The target is a putative integron gene cassette protein from bacteria.

Target sequence: MPKIVVTPVFPILESVISRFYGQGALSPTRKHDDIWLEIEQSYELPDLRKILLELQALQSLDDNDLLNLWSKNSAYDFQAPIDARNFFKFFTRWIHSAVHVA

Starting nanobody, numbered sequentially along the chain: QVQLQESGGGLVQAGGSLRLSCTASGRPDHINFMGWFRQAPGKEREFVATVFLPFGDIDYADSVKGRFTISRDNAKNTVYLQMNSLKPEDTAVYYCAASDDFPTLRADSYDYWGQGTQVTVSS

Predicted complex (target, then binder):
């Protein structure tokens, strides 16, 4: 294979993470599911489908790549790569539910 | 404030079975995860099993897979741990834990804890 040009692998998802996971996004009274509801309400169904397609595609990444994706695009960190795996697992379930109920 | 109450611990012979229960009371409507940790004497508290309450996703520690089963009764705000084929190394205080966030396999990601129930497996 020829050399692959470096591009963002998940441009829509990286934009969503950057938009919603800046400084102050999380607090003792505002948790991930509050943010996910806000994401769901901020996008029309065609855009939620695009987010879901990227979430499904990222499942092929290993845990360290998931952690790097998260750390690069958010104001927050996870203590271990498995934490990033768990985050994206449940976020994907949330978006999948939103797409298929709407 | 969420309160967790465990029951069902006891003494059992190796190869035997026990069923633990944990009931959440107070403000359980924001709890996303319920599960079990255990702590043997002189050891750190370790993950056993958890369930994601909105969709029912389940995770187990490798050491208990195939022997332990977590289940839930949402109407009663209760989770159960069926422990089969018990071994002496399963001897520990078992703690119910709950979180309104997305836990890791570490105890420090859980906000609410029961008082614990002793499980002793004799050889």
């Amino acid at each position: 294979m020829p050399k692959i040009v470096v591009t963002p692998v998940f441009p829509i998802l990286e934009s969503v993470i950057s938009r919603f996971y800046g400084q102050g996004a999380l607090s003792p009274t505002r948790k991930h599911d509050d943010i996910w509801l806000e994401i769901e309400q901020s996008y029309e169904l065609p855009d939620l489908r695009k987010i879901l397609l990227e979430l499904q595609a990222l499942q092929s990444l290993d845990d360290n790549d998931l952690l790097n994706l998260w750390s690069k695009n958010s104001a927050y960190d996870f203590q271990a790569p498995i934490d990033a795996r768990n985050f994206f697992k449940f976020f994907t379930r949330w978006i999948h539910s939103a797409v298929h109920v709407a | 404030q969420v309160q967790l109450q465990e029951s069902g611990g006891g003494l059992v012979q190796a190869g035997g079975s026990l069923r633990l229960s944990c009931t959440a009371s107070g403000r359980p409507d924001h709890i996303n995860f319920m599960g079990w940790f255990r702590q043997a004497p002189g050891k750190e508290r370790e993950f056993v099993a958890t369930v994601f309450l909105p969709f029912g996703d389940i995770d187990y520690a490798d050491s208990v897979k195939g022997r332990f089963t977590i289940s839930r009764d949402n109407a009663k705000n209760t989770v159960y741990l069926q422990m089969n084929s018990l071994k002496p190394e399963d001897t520990a205080v078992y703690y119910c834990a709950a979180s309104d966030d997305f836990p890791t396999l570490r105890a420090d990601s859980y906000d609410y804890w029961g008082q614990g129930t002793q499980v002793t497996v004799s050889s």

All structures and binding changes here are computed predictions, and none is confirmed by measurement.

Problem: Nanobody residues F33 and F52 rest on target F90, and R106 forms a salt bridge with target D83. Evaluate F33->I, F52->V and R106->Q against the parent, the best design so far.

Solution: The variant probably underperforms the parent, which stays. No reliable pose emerges. Smaller side chains may leave F90 poorly covered, and glutamine cannot form a salt bridge.

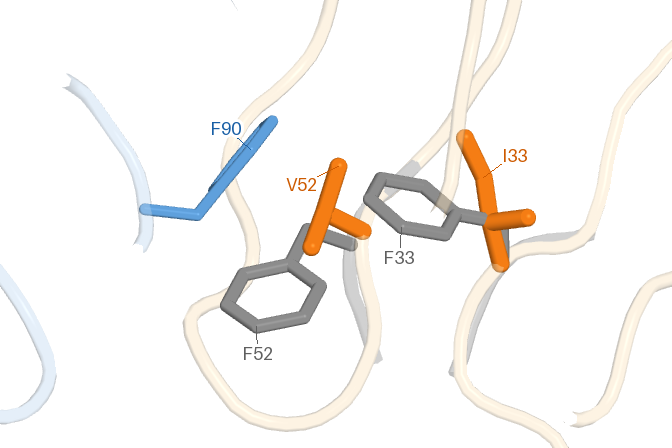
F52->V and F33->I are overlaid on the parent's pose near target F90, with old side chains gray, new ones orange and target residues blue. Each close-up shows one of several predicted models, with close polar atoms joined by dashes; the discussion ignores those that don't recur across predictions.

Problem: T104 and R106 both contact target D83, while D108 has no steady partner. Would you expect T104->V, R106->K and D108->S to help engagement?

Solution: No, they should hinder it, so the parent stays. The pose is uncertain. Lysine keeps the charge but may not reproduce arginine's reach and hydrogen bonding.

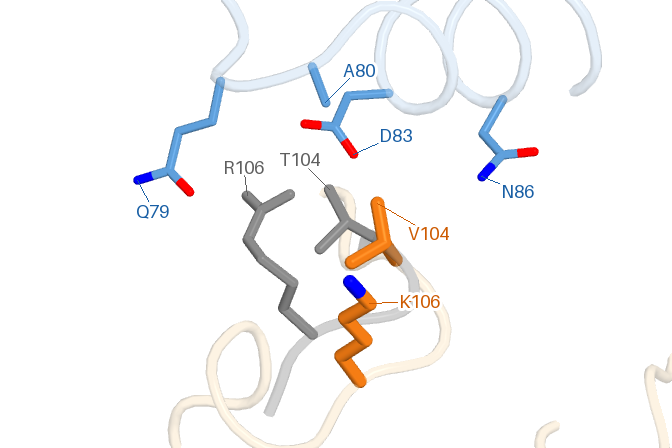
T104->V and R106->K are shown with target Q79, A80, D83 and N86.

Problem: P54, in CDR2, makes no lasting target contact. Does P54->R disrupt association?

Solution: No, association is predicted to improve, and this variant becomes the parent. R54 lies against target W94, and nanobody F102 gains contact with target D33. Arginine's long, flat-tipped cation plausibly suits the tryptophan ring.

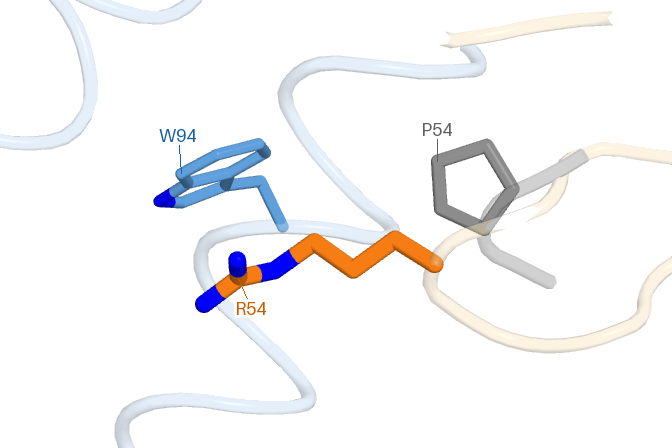
P54->R is shown with target W94.

Problem: R54 touches target W94, and F55 lies on target R93, W94 and S97. What would you expect from R54->V with F55->R?

Solution: Expect much weaker binding, likely; both are dropped. With no dependable pose, one can only infer that valine falls short of W94, or that R55 is repelled by target R93.

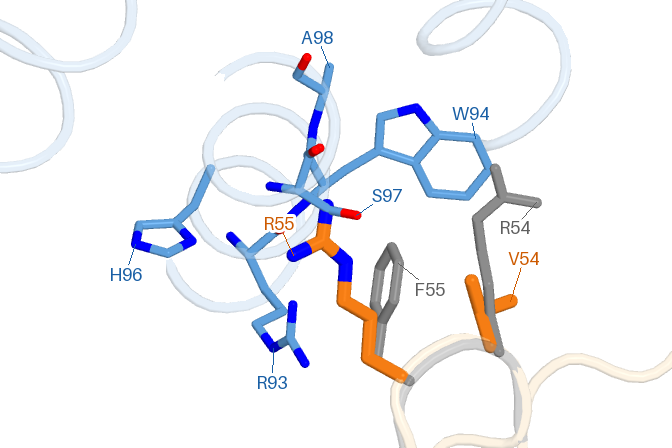
F55->R and R54->V are overlaid on the parent's pose near target R93, W94 and S97.

Problem: R54 meets target W94, and D59 pairs with target K89. True or false: R54->M with D59->Q strengthens binding.

Solution: False; predicted binding is far weaker, and the parent stays. The variant has no convincing placement. Both residues lose their charge, perhaps without gaining compensating packing.

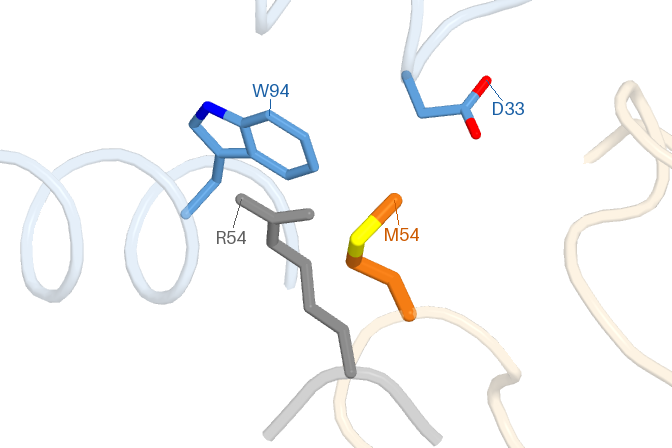
R54->M is shown with target D33 and W94.

Problem: F55 covers target R93, W94 and S97, and D59 bridges to target K89. Evaluate F55->W with D59->S.

Solution: The variant probably falls far below the parent and is discarded. Its pose is unresolved. Tryptophan may crowd the helix, or serine may give up the salt bridge for nothing.

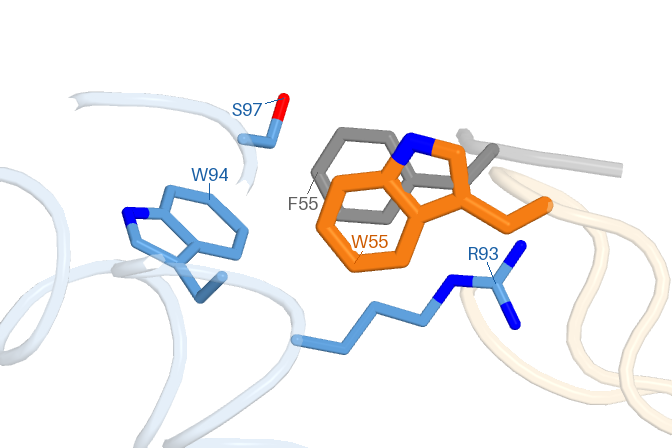
F55->W is shown with target R93, W94 and S97.

Problem: F33 sits on target F90, and F55 on target R93, W94 and S97. Would you expect F33->Q with F55->M to help?

Solution: No, they should hinder engagement severely, so neither is kept. No trustworthy pose is found. Flexible chains probably replace flat rings poorly on this aromatic surface.

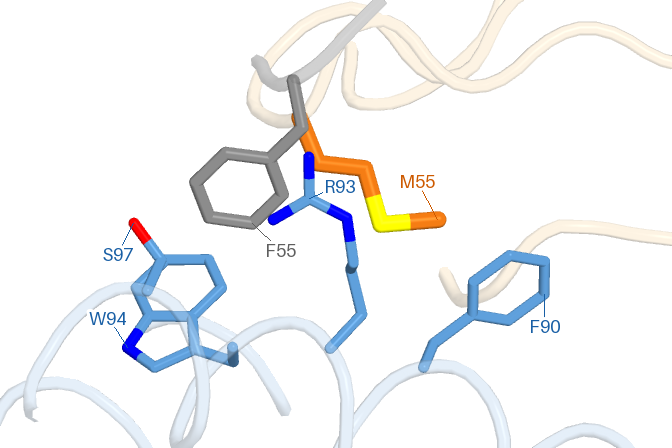
F55->M is overlaid on the parent's pose near target F90, R93, W94 and S97.

Problem: H30 grazes target D33 and D34. F102, in CDR3, contacts target H32, D33, W36 and F90, and its backbone hydrogen-bonds to target N86. Does H30->R with F102->I disrupt association?

Solution: No, the prediction improves, giving a new parent. R30 has no steady contact. I102 retains only target H32, W36 and F90, but nanobody D101 now meets target K31 and H32, hydrogen-bonding to the H32 backbone. The compact isoleucine may let the loop settle closer, though neither substitution is tested alone.

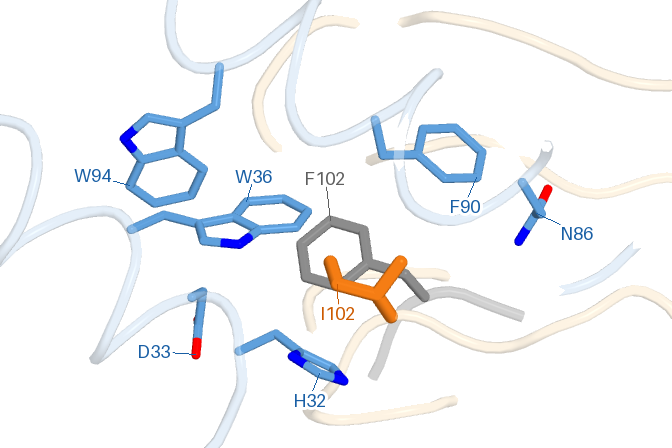
F102->I is shown with target H32, D33, W36, N86 and F90.

Problem: F55 rests on target R93, W94 and S97, and I102 on target H32, W36 and F90. What would you expect from F55->M with I102->L?

Solution: Expect far weaker binding, probably; the parent stays. No pose is reliable. M55 appears in another large loss, casting suspicion on the missing ring, although leucine's different branching could contribute.

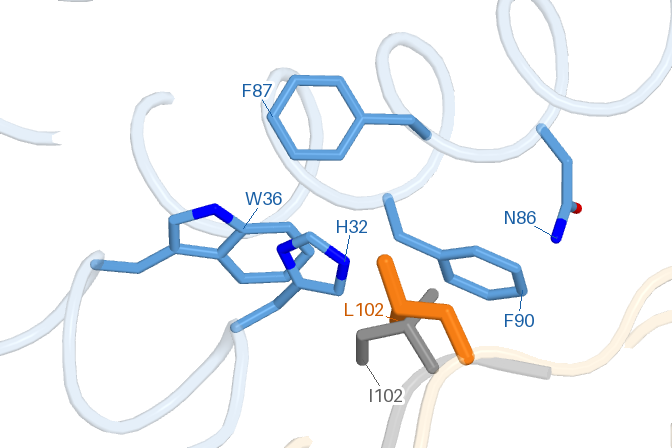
I102->L is shown with target H32, W36, N86 and F90.

Problem: R54 contacts target W94, and D57 packs and forms a salt bridge with target R93. True or false: R54->F with D57->A strengthens binding.

Solution: False; computed binding drops sharply, and both are rejected. The placement is uncertain. Alanine cannot pair with R93, and phenylalanine may not replace arginine's cationic contact with W94.

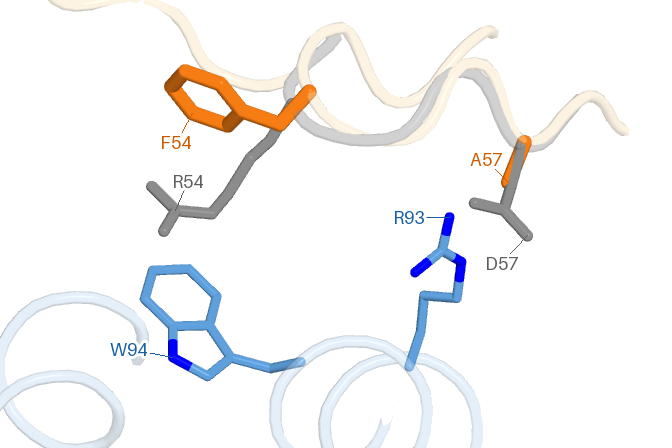
R54->F and D57->A are overlaid on the parent's pose near target R93 and W94.

Problem: I102 nestles against target H32, W36 and F90. Evaluate I102->P.

Solution: It probably underperforms the parent, which is retained. P102 keeps those partners, while F52 gains target R93 and D100 gains target K31. However, D101 loses its K31 contact and H32 backbone bond, and R106 stops packing on target Q79. Proline's rigid backbone likely shifts the loop.

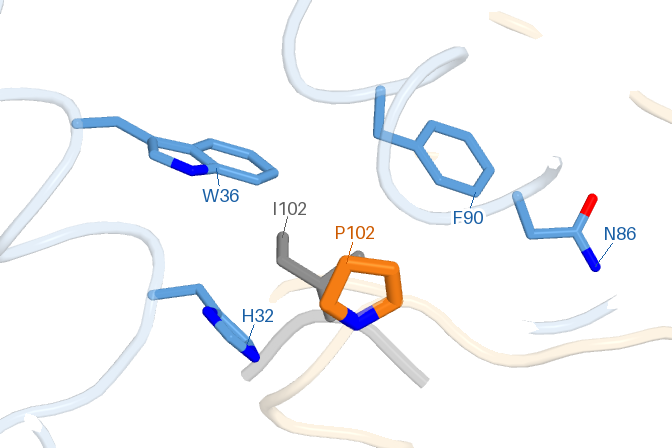
I102->P is shown with target H32, W36, N86 and F90.

Problem: F52 touches target F90, and D59 forms a salt bridge with target K89. Would you expect F52->W with D59->Y to help?

Solution: Yes, they should help, and both are carried forward. W52 spans target W36, F90, R93 and W94, while Y59 lies on target K89 and F90. I102 also gains target D33, and L105 gains F90. Broader aromatic packing seems to outweigh the lost salt bridge.

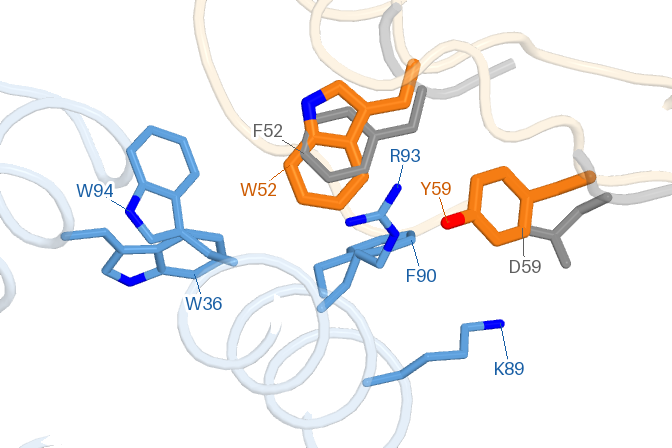
F52->W and D59->Y are shown with target W36, K89, F90, R93 and W94.

Problem: D100 forms a salt bridge with target K31. D101 touches K31 and hydrogen-bonds to the target H32 backbone, but sits near the like-charged target D33. Does D100->Q with D101->A disrupt association?

Solution: Yes, association is predicted to suffer, so the parent stays. Q100 only brushes D33, and A101 keeps just the K31 contact. The lost polar bonds apparently matter more than any relief from repulsion.

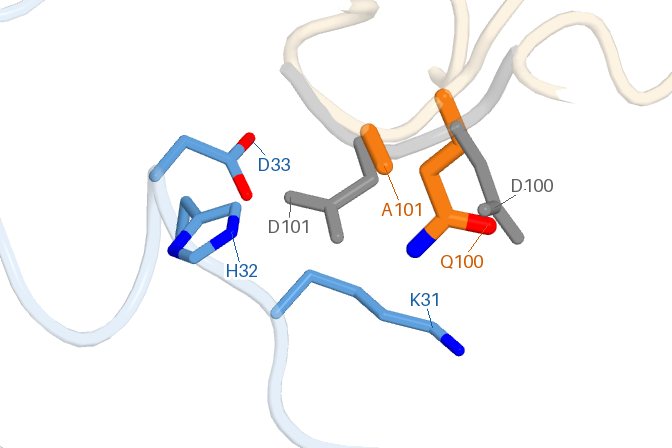
D101->A and D100->Q are shown with target K31, H32 and D33.

Problem: P103 skims target F90, and T104 rests on target D83. What would you expect from P103->V with T104->V?

Solution: Expect roughly unchanged binding; the parent is kept. Each valine reproduces the old contact, suggesting that threonine's hydroxyl is dispensable. That also points to R106->K or D108->S in the earlier loss involving T104->V.

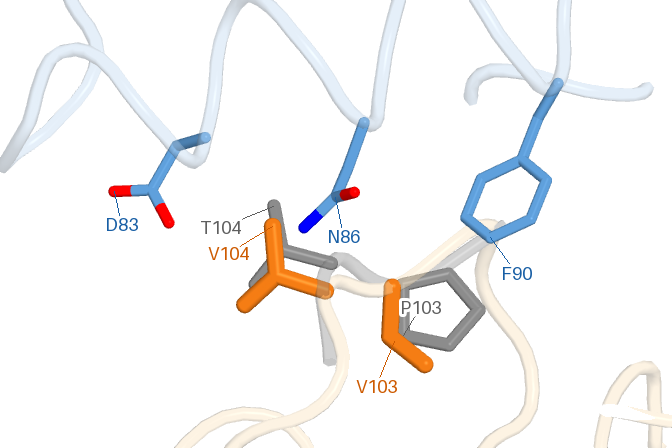
T104->V and P103->V are shown with target D83, N86 and F90.

Problem: F33 contacts target F90, and D101 engages target K31 and the H32 backbone, close to target D33. True or false: F33->L with D101->R strengthens binding.

Solution: False; modelled binding weakens, and neither is kept. L33 has no steady contact, and R101 loses the hydrogen bond while placing positive charge against K31. P103 gains target F90, but I102 loses it and T104 leaves target D83, suggesting a displaced loop.

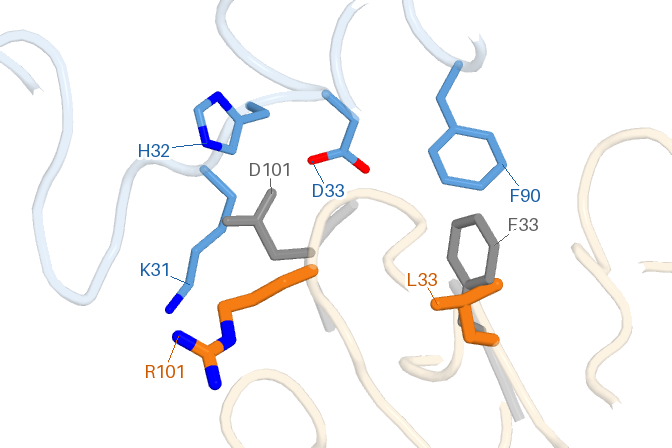
D101->R and F33->L are shown with target K31, H32, D33 and F90.

Problem: N32 hydrogen-bonds to target D33, W52 spans target W36, F90, R93 and W94, and Y59 touches target K89 and F90. Evaluate N32->Y, W52->R and Y59->F.

Solution: The variant probably underperforms by a wide margin, and the parent stays. No credible pose results. Replacing the broad ring with a positive charge near R93 is a plausible cause, though the other substitutions may share responsibility.

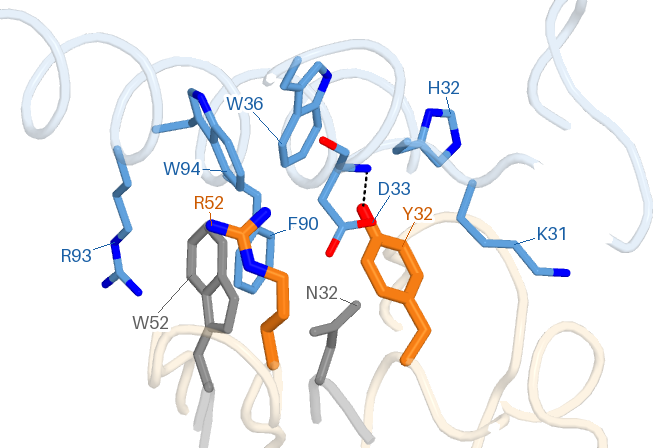
W52->R and N32->Y are shown with target D33, W36, F90, R93 and W94.

Problem: L105 lies against target N86 and F90. Would you expect L105->F to help?

Solution: No, predicted engagement seems unaffected, so the parent remains. F105 keeps the same partners, while I102 loses target D33. Either hydrophobic side chain appears adequate.

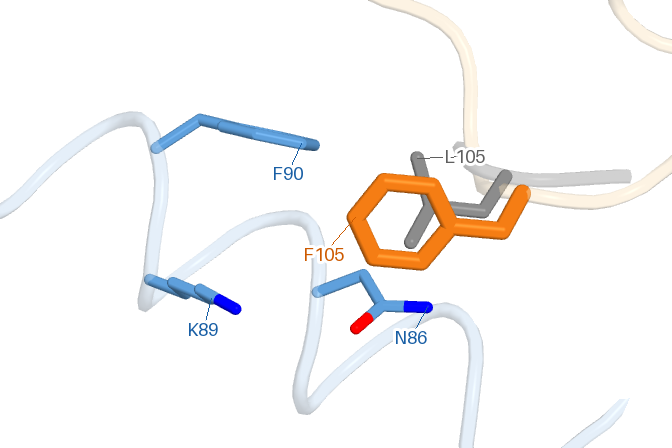
L105->F is shown with target N86, K89 and F90.

Problem: P103 grazes target F90, L105 contacts target N86 and F90, and D108 hydrogen-bonds to target Q79. Do P103->I, L105->F and D108->E disrupt association?

Solution: No, association is predicted to improve, and all are kept. I103 now packs against F90 and F105 retains its partners, although E108 has no steady contact and I102 loses target D33. Since L105->F alone is neutral, isoleucine reaching further than proline or valine is a plausible explanation, but it is not isolated.

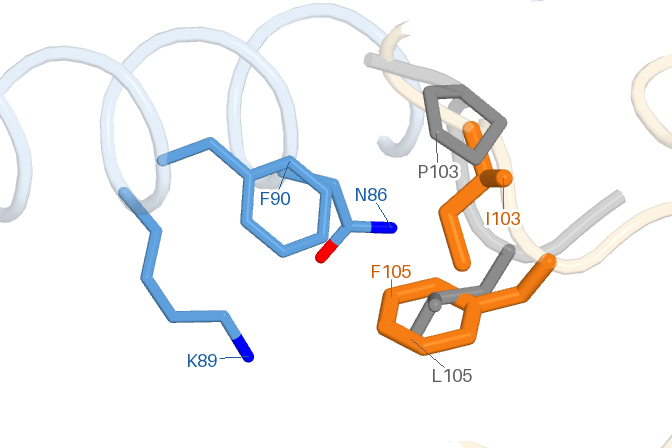
L105->F and P103->I are shown with target N86, K89 and F90.

This last variant is the overall best, with a confidently modelled interface and far better predicted binding than the start. It carries H30->R, F52->W, P54->R, D59->Y, F102->I, P103->I, L105->F and D108->E.

Final sequence: QVQLQESGGGLVQAGGSLRLSCTASGRPDRINFMGWFRQAPGKEREFVATVWLRFGDIYYADSVKGRFTISRDNAKNTVYLQMNSLKPEDTAVYYCAASDDIITFRAESYDYWGQGTQVTVSS

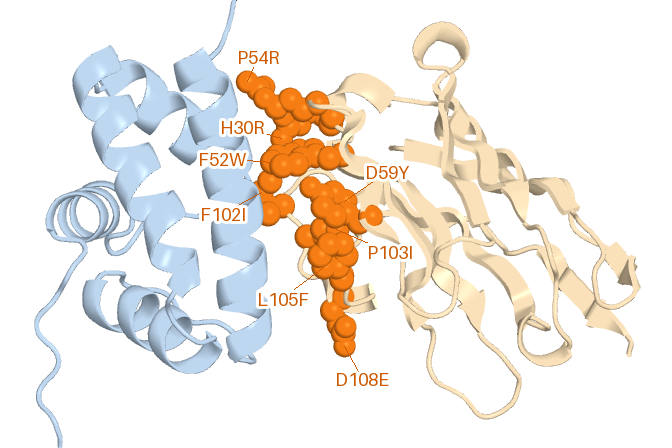
The final complex shows the target in pale blue, the nanobody in pale orange and the substituted side chains as orange spheres.

The predictions favor broad coverage of target W36, F90 and W94. On the nanobody, that means aromatic rings at 33, 52, 55 and 59, arginine at 54, isoleucine at 102 and 103, and leucine or phenylalanine at 105. Around this core, they favor keeping the polar partners: N32 with target D33, D57 with target R93, D100 and D101 with target K31 and H32, and R106 with target D83 and Q79. Position 104 tolerates threonine or valine.

The predictions disfavor proline at 102, replacing F33 or F55, positive charge at 52, 55 or 101, and surrendering a salt bridge without new packing. Most of these preferences come from combined substitutions, so individual contributions remain inferences.